# Antibody Fv substitutions at the interface with a DUF3006 protein

The target is a DUF3006 domain-containing protein from Duganella.

Target sequence: MKMTIVTDDQGEILGAIPGDTVPEHVILKEFQSHVVDVADDTGAITDGEQLKKRLQEALQAQHGKQ

Starting Fv, with heavy chain (HC) and light chain (LC) each numbered sequentially: VH: EVQLVQSGAEVKKPGASVKVSCKASGYTFSLYLIHWVRQAPGQGLEWIGGIFPTSGKAFYRRKFQGRVTMTADTSTSTVYMELSSLRSEDTAVYYCARPDENHLTVFAYWGQGTLVTVSS VL: DVQVTQSPSSLSASVGDRVTITCRSSQSLTDDDGGNYLSWYLHKPGKAPQLLIYEASNRASGVPDRFSGSGSGTDFTLTISSLQPEDFATYYCQQSYSDPLTFGQGTKVEIK

Predicted starting complex, target first:
């Protein structure tokens, strides 16, 4: 599934939303968004630390394939 | 189904603080922002700020900077908004809101509102 | 701050009337890809606001097709093609292009 990950200017993950809609640049100008592919069960993860780790891995995998 | 349930009405004196809660259910709490919006009597809607529950990072409209604090408790799926140094013009209904599944700022889900009254 | 100004501030109408509300922004709300960062909400006393339209023209889930939105750049319109009894409310536009998020002053639609 697609997710949009929101990071700060240091690359720290702040949050994520399901889907590939580009988040508005309007909230905070120093925030960045990244559309990534994640496992289809990612939206069912209820543990915040496990979710963050999954998102971190997806973000790193995307950068590694550039 | 997405639900946002807020704490009950508050009556406060000028100079006090108020802390309003917003308990989320029916979705993965950590995935979505929570925003706060208020409406004073006879006035329009006013955005206060928001918080990313995953990180606890909050961002505030400049006029509230220094008086508002937003926090998240992932163990209870609850966001809090605290407004300090209350004035009579802070009398309003305070709403928490969650964005649509594909946005950060399109408010598809709303709490029922919390009336905060500031009077001597 | 981006200001969004609604017109009119209030109006009186009858059931079945066509109602048009405009929202004008102090700067363009359209991005380089043609995305429009404007939403419309309905608000009744004692109730939470209800999302009607997002991205200027898309109806939110469960919103009747008598509600439609249009516009781009600085000028946006909400249209109710045939006003129903449950549509008497205050309507707000909201821009999400620029920080801070801002709402219009509201348009109160009252029964004539």
């Amino acid at each position: 599934m697609k997710m949009t990950i929101v990071t700060d200017d240091q690359g720290e993950i702040l949050g994520a939303i399901p889907g590939d809609t580009v988040p508005e640049h309007v909230i905070l100008k120093e925030f960045q968004s990244h559309v990534v592919d994640v496992a289809d069960d990612t939206g069912a993860i209820t543990d915040g630390e496990q979710l963050k780790k999954r998102l971190q891995e997806a973000l790193q995998a995307q950068h590694g394939k550039q | 189904e997405v639900q946002l349930v807020q704490s009950g009405a508050e009556v406060k004196k000028p100079g006090a603080s108020v802390k309003v809660s917003c308990k989320a259910s029916g979705y993965t709490f950590s995935l979505y922002l929570i925003h706060w919006v208020r409406q004073a009597p006879g006035q329009g809607l006013e955005w206060i700020g928001g918080i990313f529950p995953t990180s606890g990072k909050a961002f505030y409209r400049r006029k509230f900077q220094g008086r508002v604090t937003m926090t998240a408790d992932t163990s209870t799926s609850t966001v809090y908004m605290e407004l300090s140094s209350l004035r009579s013009e802070d009398t309003a209904v305070y709403y928490c809101a969650r964005p649509d599944e594909n946005h950060l700022t399109v408010f598809a889900y709303w709490g029922q509102g919390t009336l905060v009254t500031v009077s001597s | 701050d981006v200001q969004v100004t609604q017109s009119p501030s209030s109006l009186s109408a009858s059931v079945g009337d066509r109602v048009t509300i405009t929202c004008r922004s102090s700067q363009s709300l359209t991005d380089d890809d043609g995305g429009n960062y404007l939403s419309w909400y309905l608000h009744k006393p004692g109730k939470a606001p209800q999302l009607l339209i997002y991205e200027a023209s898309n109806r939110a889930s469960g919103v009747p097709d008598r509600f439609s939105g249009s516009g781009s750049g600085t000028d946006f319109t909400l249209t109710i093609s045939s006003l129903q009894p449950e549509d008497f409310a205050t309507y707000y536009c909201q821009q999400s292009y620029s920080d801070p998020l801002t709402f219009g002053q509201g348009t109160k639609v009252e029964i004539k």

All structures and outcomes described here are computed predictions, not measurements, and real binding may differ.

## CDR-L3 and the heavy-chain loops

Grafting LC S98L onto the starting design leaves its predicted grip on the target unchanged. In CDR-L3, serine and leucine alike only graze target Val26, so the added hydrophobic surface finds little to cover. A backbone hydrogen bond between HC Ser55 and target Leu14 disappears without evident cost. The starting design remains the current lead.

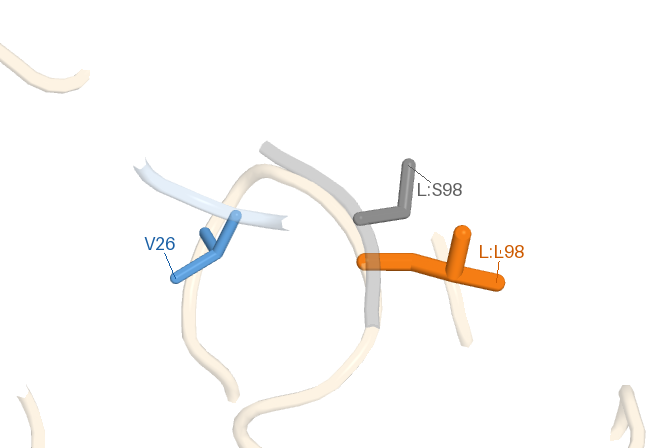
LC S98L beside target Val26, with the old side chain in gray, the new one in orange and the target in blue. Throughout, dashed lines are the polar contacts of just the one model drawn; the text follows the consensus of the predictions, so the two can differ.

HC L31I appears binding-neutral in the prediction. The CDR-H1 leucine rests against target Met3, Ala16, Pro18 and Leu51. Isoleucine keeps Met3 and Pro18 but exchanges the other two for Ile17 and Gly43. This looks like an even trade within a largely nonpolar patch, and leucine is retained.

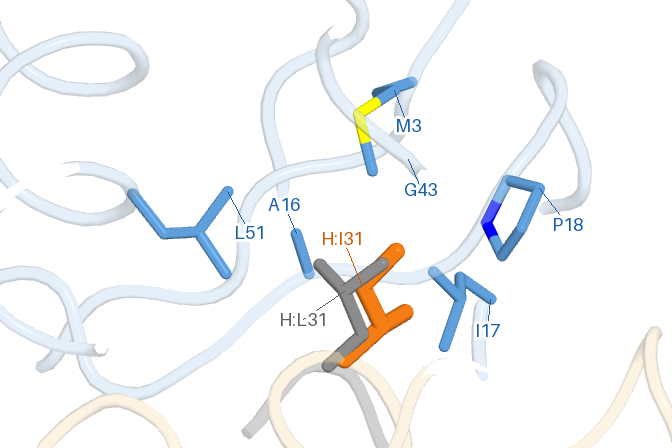
HC L31I with target Met3, Ala16, Ile17, Pro18, Gly43 and Leu51.

Evaluated together, HC S55L and LC S98F neither help nor hurt predicted binding. HC Ser55, in CDR-H2, hydrogen-bonds to the backbone of target Leu14. Leucine gives up that bonding but lies against target Ile13, Leu14 and Lys52, and neighboring contacts shift. The added packing may offset the polar loss, while LC Phe98 merely brushes target Ile27. Neither substitution is kept.

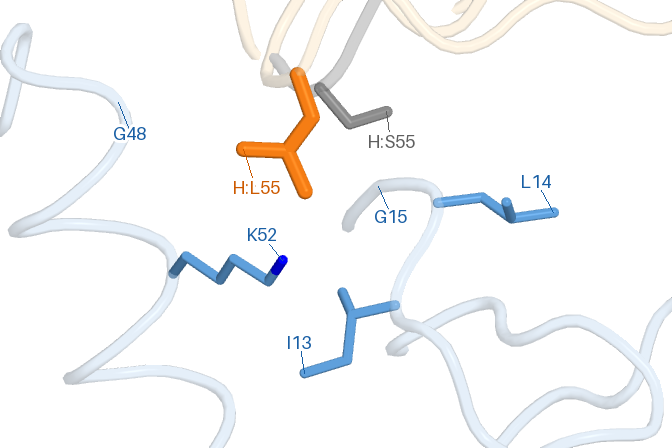
HC S55L near target Ile13, Leu14 and Lys52, with the old binder superposed on the new pose.

Checked in silico, HC F52Q with LC S96M looks like a downgrade and is set aside. HC Phe52 normally sits against target Val6, Leu14 and Phe31, whereas LC Ser96 only skims target Glu24 and Val26. The candidate cannot be placed reliably, so its contacts are unknown. A polar amide plausibly suits that hydrophobic cluster less than a ring does, but the two substitutions are not separated.

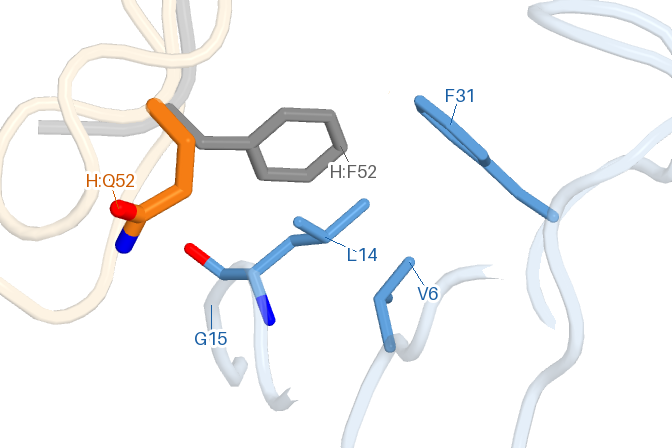
HC F52Q, superposed on the earlier design's pose, with target Val6, Leu14, Gly15 and Phe31.

Where LC S98Y is made, predicted affinity is preserved. Serine's marginal contact with target Val26 disappears, and tyrosine finds no lasting partner, suggesting that the position contributes little. The current lead is unchanged.

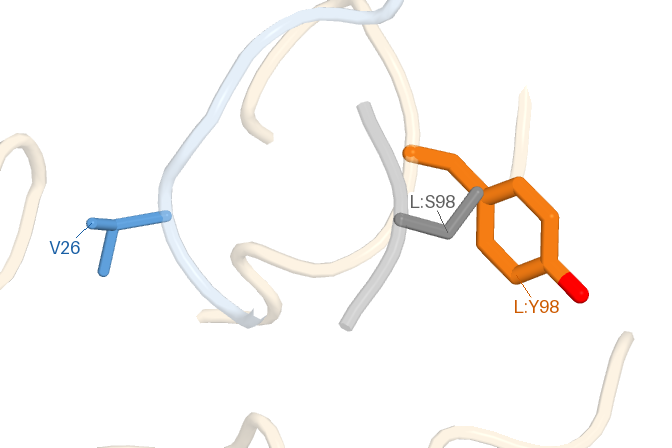
LC S98Y with target Val26.

Adding HC H103N and LC S98M to the current lead makes no appreciable difference to its modelled grip. In CDR-H3, histidine grazes target Ile17 and Glu24, and asparagine grazes Pro23 instead. LC Met98, like serine, hardly reaches target Val26. Little is gained or lost at either site, and neither substitution is carried forward.

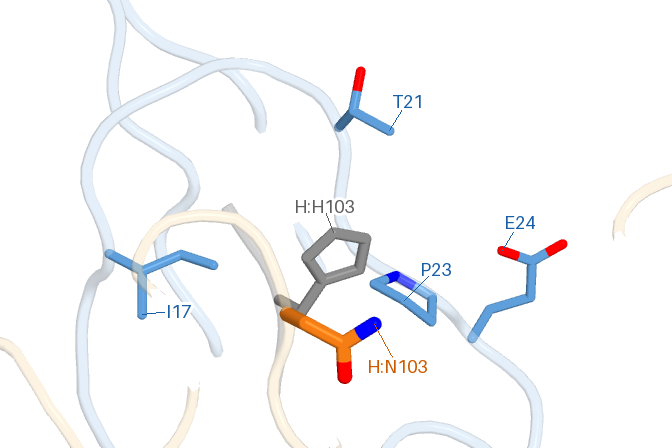
HC H103N with target Ile17, Thr21, Pro23 and Glu24.

## CDR-H2 and CDR-H3

The pair HC T54L and HC N102Y seems to help predicted binding, and this candidate becomes the current lead. HC Thr54 contacts only Gly15 on a target strand, while leucine also reaches the helical residues Gly48 and Leu51. At HC position 102, tyrosine makes less contact with target Thr21 than asparagine does. A nonpolar bridge from strand to helix is therefore the more obvious explanation, although neither substitution is tested alone.

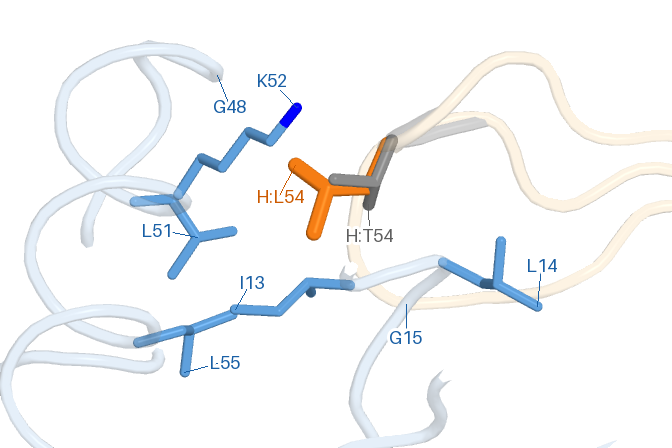
HC T54L among target residues including Gly15, Gly48 and Leu51.

Computed binding for HC L104Y with LC Y97R is neither better nor worse. HC Tyr104 keeps leucine's contacts with target Ile17 and Pro23 and adds Val6. LC Arg97, however, loses the packing and backbone hydrogen bond that tyrosine makes with target His25, and the backbone bond from HC Ser55 to target Leu14 also lapses. Gains and losses may cancel, and the pair is not adopted.

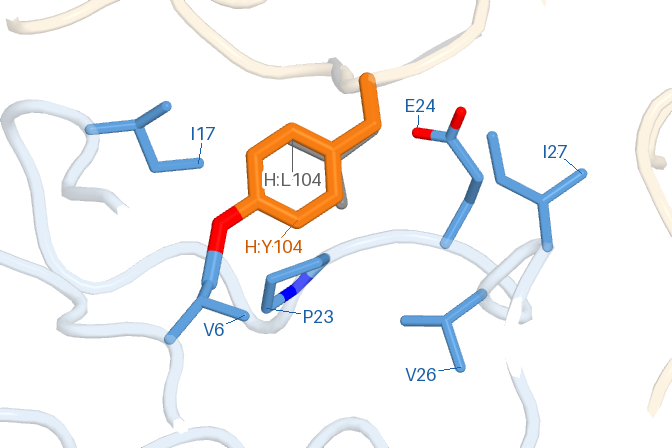
HC L104Y among target residues including Val6, Ile17 and Pro23.

In the model, HC L54Y looks like a step down in binding, so leucine stays. Tyrosine keeps target Gly15 and gains Ile13, Leu14, Lys52 and Leu55, but leaves Gly48 and Leu51. The HC Ser55 backbone bond is again lost, though other candidates tolerate this. Losing target Leu51 or placing a hydroxyl among nonpolar residues may cost more than the wider contact returns.

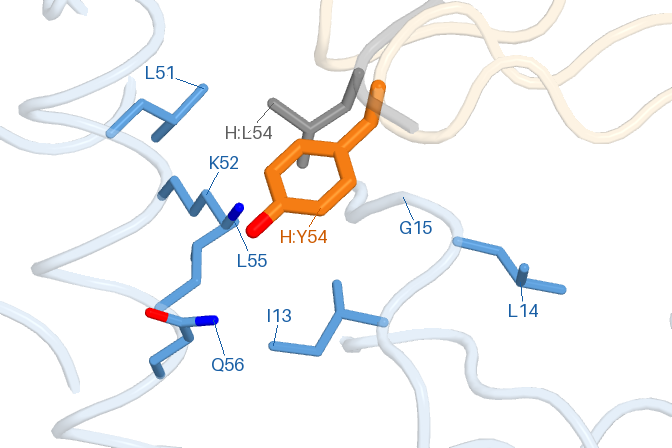
HC L54Y with target Ile13, Leu14, Gly15, Leu51, Lys52 and Leu55.

With HC L54F and LC S96L in place, expected affinity holds steady. Phenylalanine reaches the same target residues as tyrosine while retaining Leu51, and the HC Ser55 backbone bond survives. LC Leu96 only brushes target Val26. The comparison suggests that HC position 54 accepts a ring and that tyrosine's hydroxyl is the difficulty. The current lead stands.

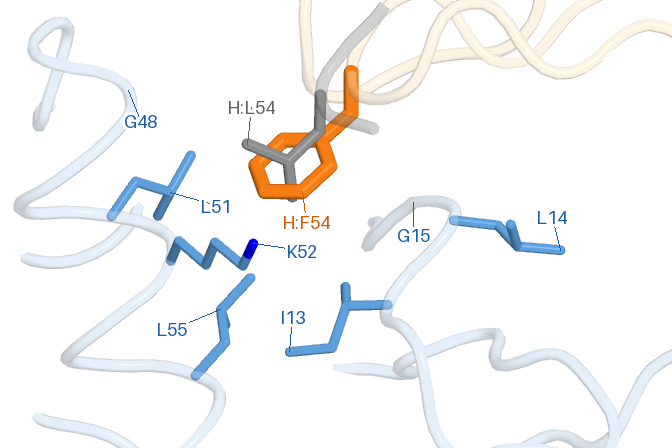
HC L54F with target Ile13, Leu14, Gly15, Leu51, Lys52 and Leu55.

## CDR-H1 and CDR-H2

Introducing HC L31Y and LC S98A leaves the predicted hold on the target as it was. HC Tyr31 keeps target Met3, Gly43 and Leu51, trades Ala16 for Pro18, and hydrogen-bonds to the Thr42 backbone. Meanwhile, HC Thr28 loses its bond to target Gly43 and HC Phe59 leaves target Ile27, which may offset the gain. LC Ala98 has no persistent contact, and neither substitution is kept.

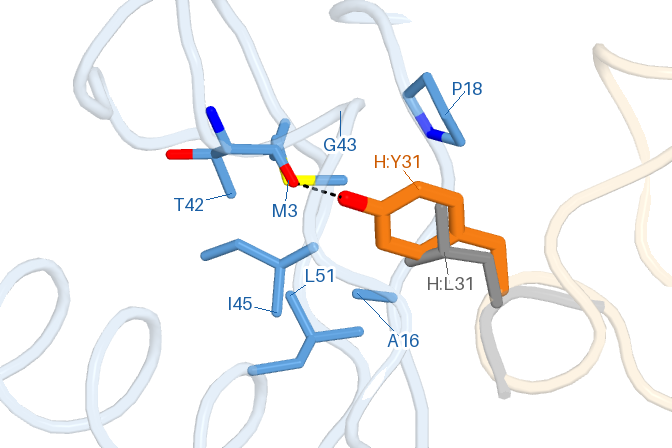
HC L31Y with target Met3, Ala16, Pro18, Thr42, Gly43 and Leu51.

HC F52Y combined with LC L101N seems to hurt modelled binding and is dropped. HC Tyr52 still meets target Val6, Leu14 and Phe31 and adds Gly15, but LC Asn101 largely loses leucine's contact with target Val26. HC Ser55 loses its backbone bond to target Leu14 as HC Thr105 gains one to target Glu24. Both substitutions add polarity at hydrophobic contacts, so either could be responsible.

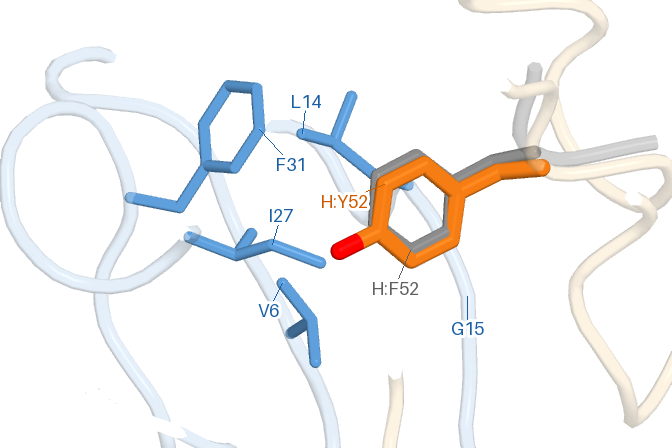
HC F52Y with target Val6, Leu14, Gly15, Ile27 and Phe31.

Evaluated alone, HC S30L helps predicted binding and joins the current lead. Serine only skims target Gly48 and Leu51, whereas leucine settles against Thr46 and Leu51. Nearby, HC Tyr32 gains contact with target Ile17. The longer nonpolar side chain probably covers surface around target Leu51 that serine leaves exposed.

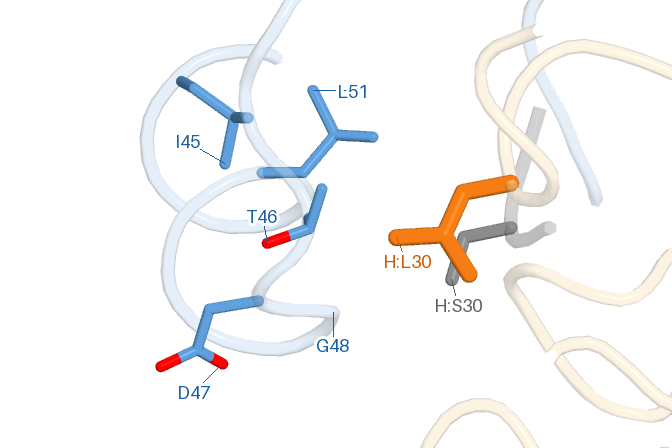
HC S30L with target Ile45, Thr46, Asp47, Gly48 and Leu51.

## CDR-H3 and the light-chain loops

Assessed computationally, HC P99V with LC G35I looks like an upgrade, and both enter the current lead. Neither original residue has a stable target contact. LC Ile35, in CDR-L1, now lies against target Val22, while HC Val99 just reaches target Ile17. In addition, HC Tyr32 forms a backbone-to-backbone hydrogen bond with target Ala16, and HC Leu104 gains target Val6. Isoleucine supplies a hydrophobic contact and removing proline may let CDR-H3 settle differently, but their shares are unresolved.

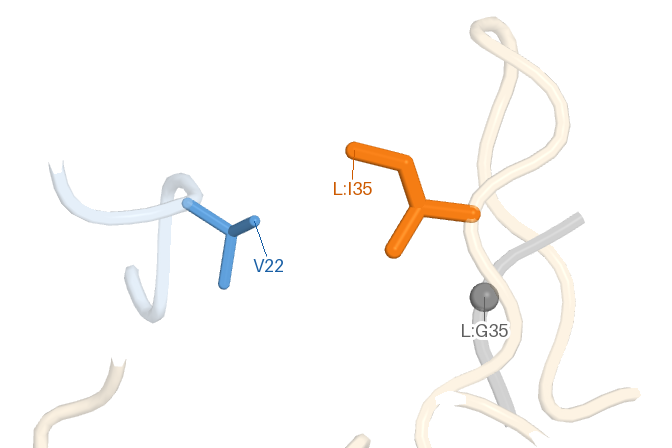
LC G35I with target Val22.

Where HC L104H and LC E55W are made, predicted affinity slips, and both are discarded. HC Leu104 contacts target Val6, Ile17, Glu24 and Leu28, of which histidine keeps only Ile17. In CDR-L2, tryptophan loses glutamate's faint contact with target Val22. HC Tyr32 also disengages from target Ala16 and Ile17, and HC Phe59 from target Phe31. Histidine may be too polar for this site, although a cost from tryptophan cannot be excluded.

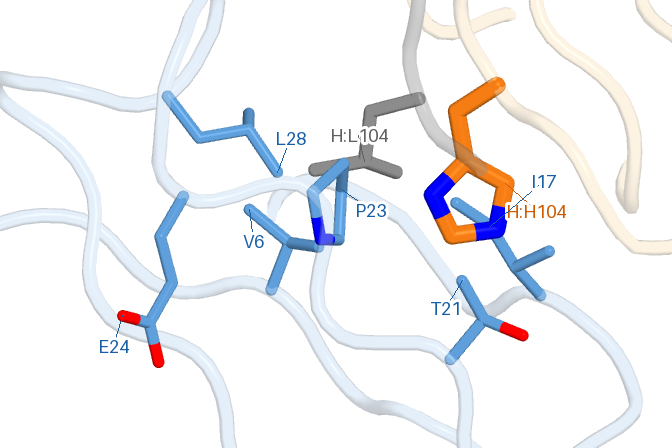
HC L104H among target residues including Val6, Ile17, Glu24 and Leu28.

## The target strand and adjoining helix

Grafting HC S55Y and LC S98F onto the current lead greatly loosens its predicted grip, and neither is retained. HC Tyr55 touches target Ile13, Leu14 and Lys52 but forfeits serine's hydrogen bonds to Leu14. Along the same target strand, Gly15 loses HC Leu54, and Ala16 and Ile17 lose HC Tyr32. LC Phe98 has no lasting contact and is tolerated alongside HC S55L, which points toward the tyrosine. Because that leucine gives up the same hydrogen bonds without penalty in the starting design, the likelier cause is ring bulk, perhaps compounded by the substitutions adopted since.

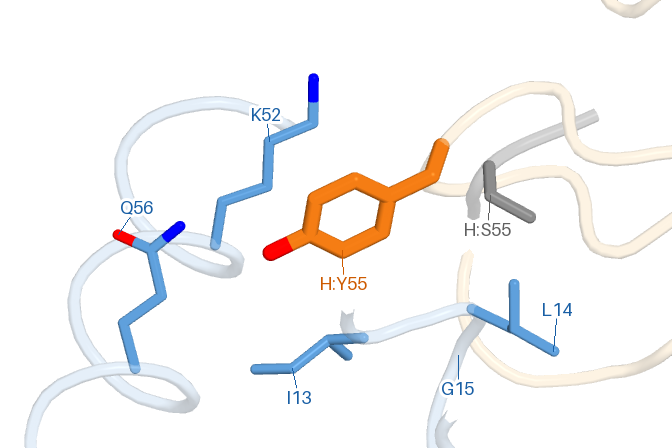
HC S55Y with target Ile13, Leu14, Gly15, Lys52 and Gln56.

HC L30S together with LC Y97G appears to weaken predicted binding, so the current lead stands. Restoring serine replaces leucine's packing against target Thr46 and Leu51 with glancing contacts, and glycine removes the ring that rests on target Val26. The backbone bond between HC Tyr32 and target Ala16 is among the other losses. The result agrees with the earlier benefit of HC S30L, though the missing tyrosine may contribute.

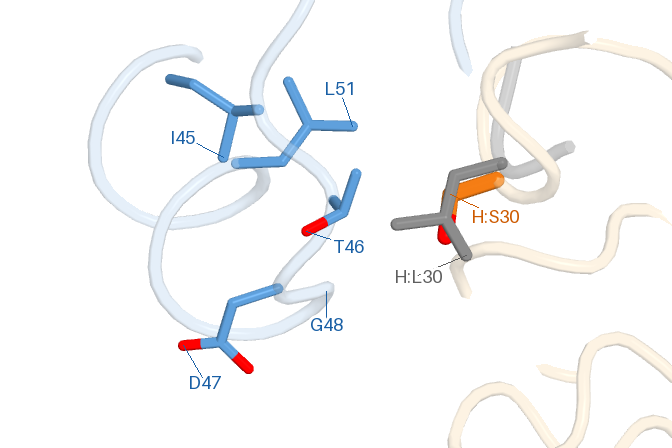
HC L30S with target Ile45, Thr46, Asp47, Gly48 and Leu51.

## The whole interface

The best design carries HC S30L, T54L, P99V and N102Y with LC G35I. It is predicted to bind far better than the starting Fv, and its interface is modelled with confidence.

Final sequence: VH: EVQLVQSGAEVKKPGASVKVSCKASGYTFLLYLIHWVRQAPGQGLEWIGGIFPLSGKAFYRRKFQGRVTMTADTSTSTVYMELSSLRSEDTAVYYCARVDEYHLTVFAYWGQGTLVTVSS VL: DVQVTQSPSSLSASVGDRVTITCRSSQSLTDDDGINYLSWYLHKPGKAPQLLIYEASNRASGVPDRFSGSGSGTDFTLTISSLQPEDFATYYCQQSYSDPLTFGQGTKVEIK

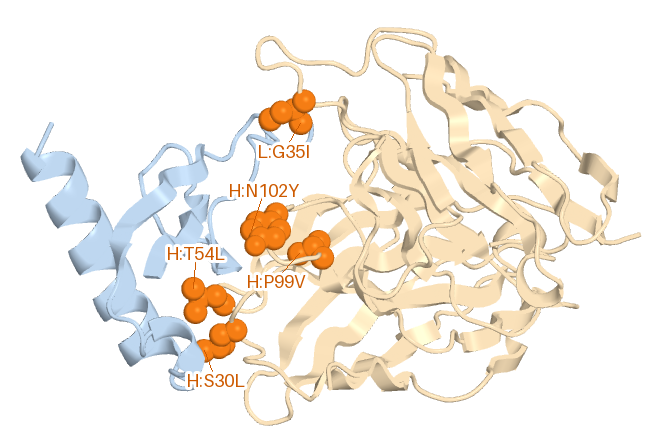
The final complex, with the target in pale blue, the binder in pale orange and side chains that differ from the start as orange spheres.

The predictions favor a binder that hydrogen-bonds to the target strand from Leu14 to Pro18 and surrounds it with hydrophobic side chains. HC Ser55 and Tyr32 pair with the backbones of target Leu14 and Ala16, respectively. HC Phe52 and Leu104 cover the patch formed by target Val6, Leu14, Ile17, Leu28 and Phe31. Leucines at HC positions 30 and 54 extend the interface around target Leu51, with phenylalanine tolerated at 54. Along the target loop from Val22 to Ile27, the favored design offers aliphatic or aromatic side chains at LC positions 35, 97 and 101, and a hydrogen bond from HC Thr105 to target Glu24.

The predictions disfavor tyrosine at HC position 54. On the less certain evidence of paired substitutions, they also disfavor a bulky ring at HC 55, more polar residues at HC 52 or LC 101, histidine at HC 104 and glycine at LC 97. HC 31 accepts leucine, isoleucine or tyrosine, and LC 98 lies at the margin of the interface, where no replacement tried brings a predicted gain.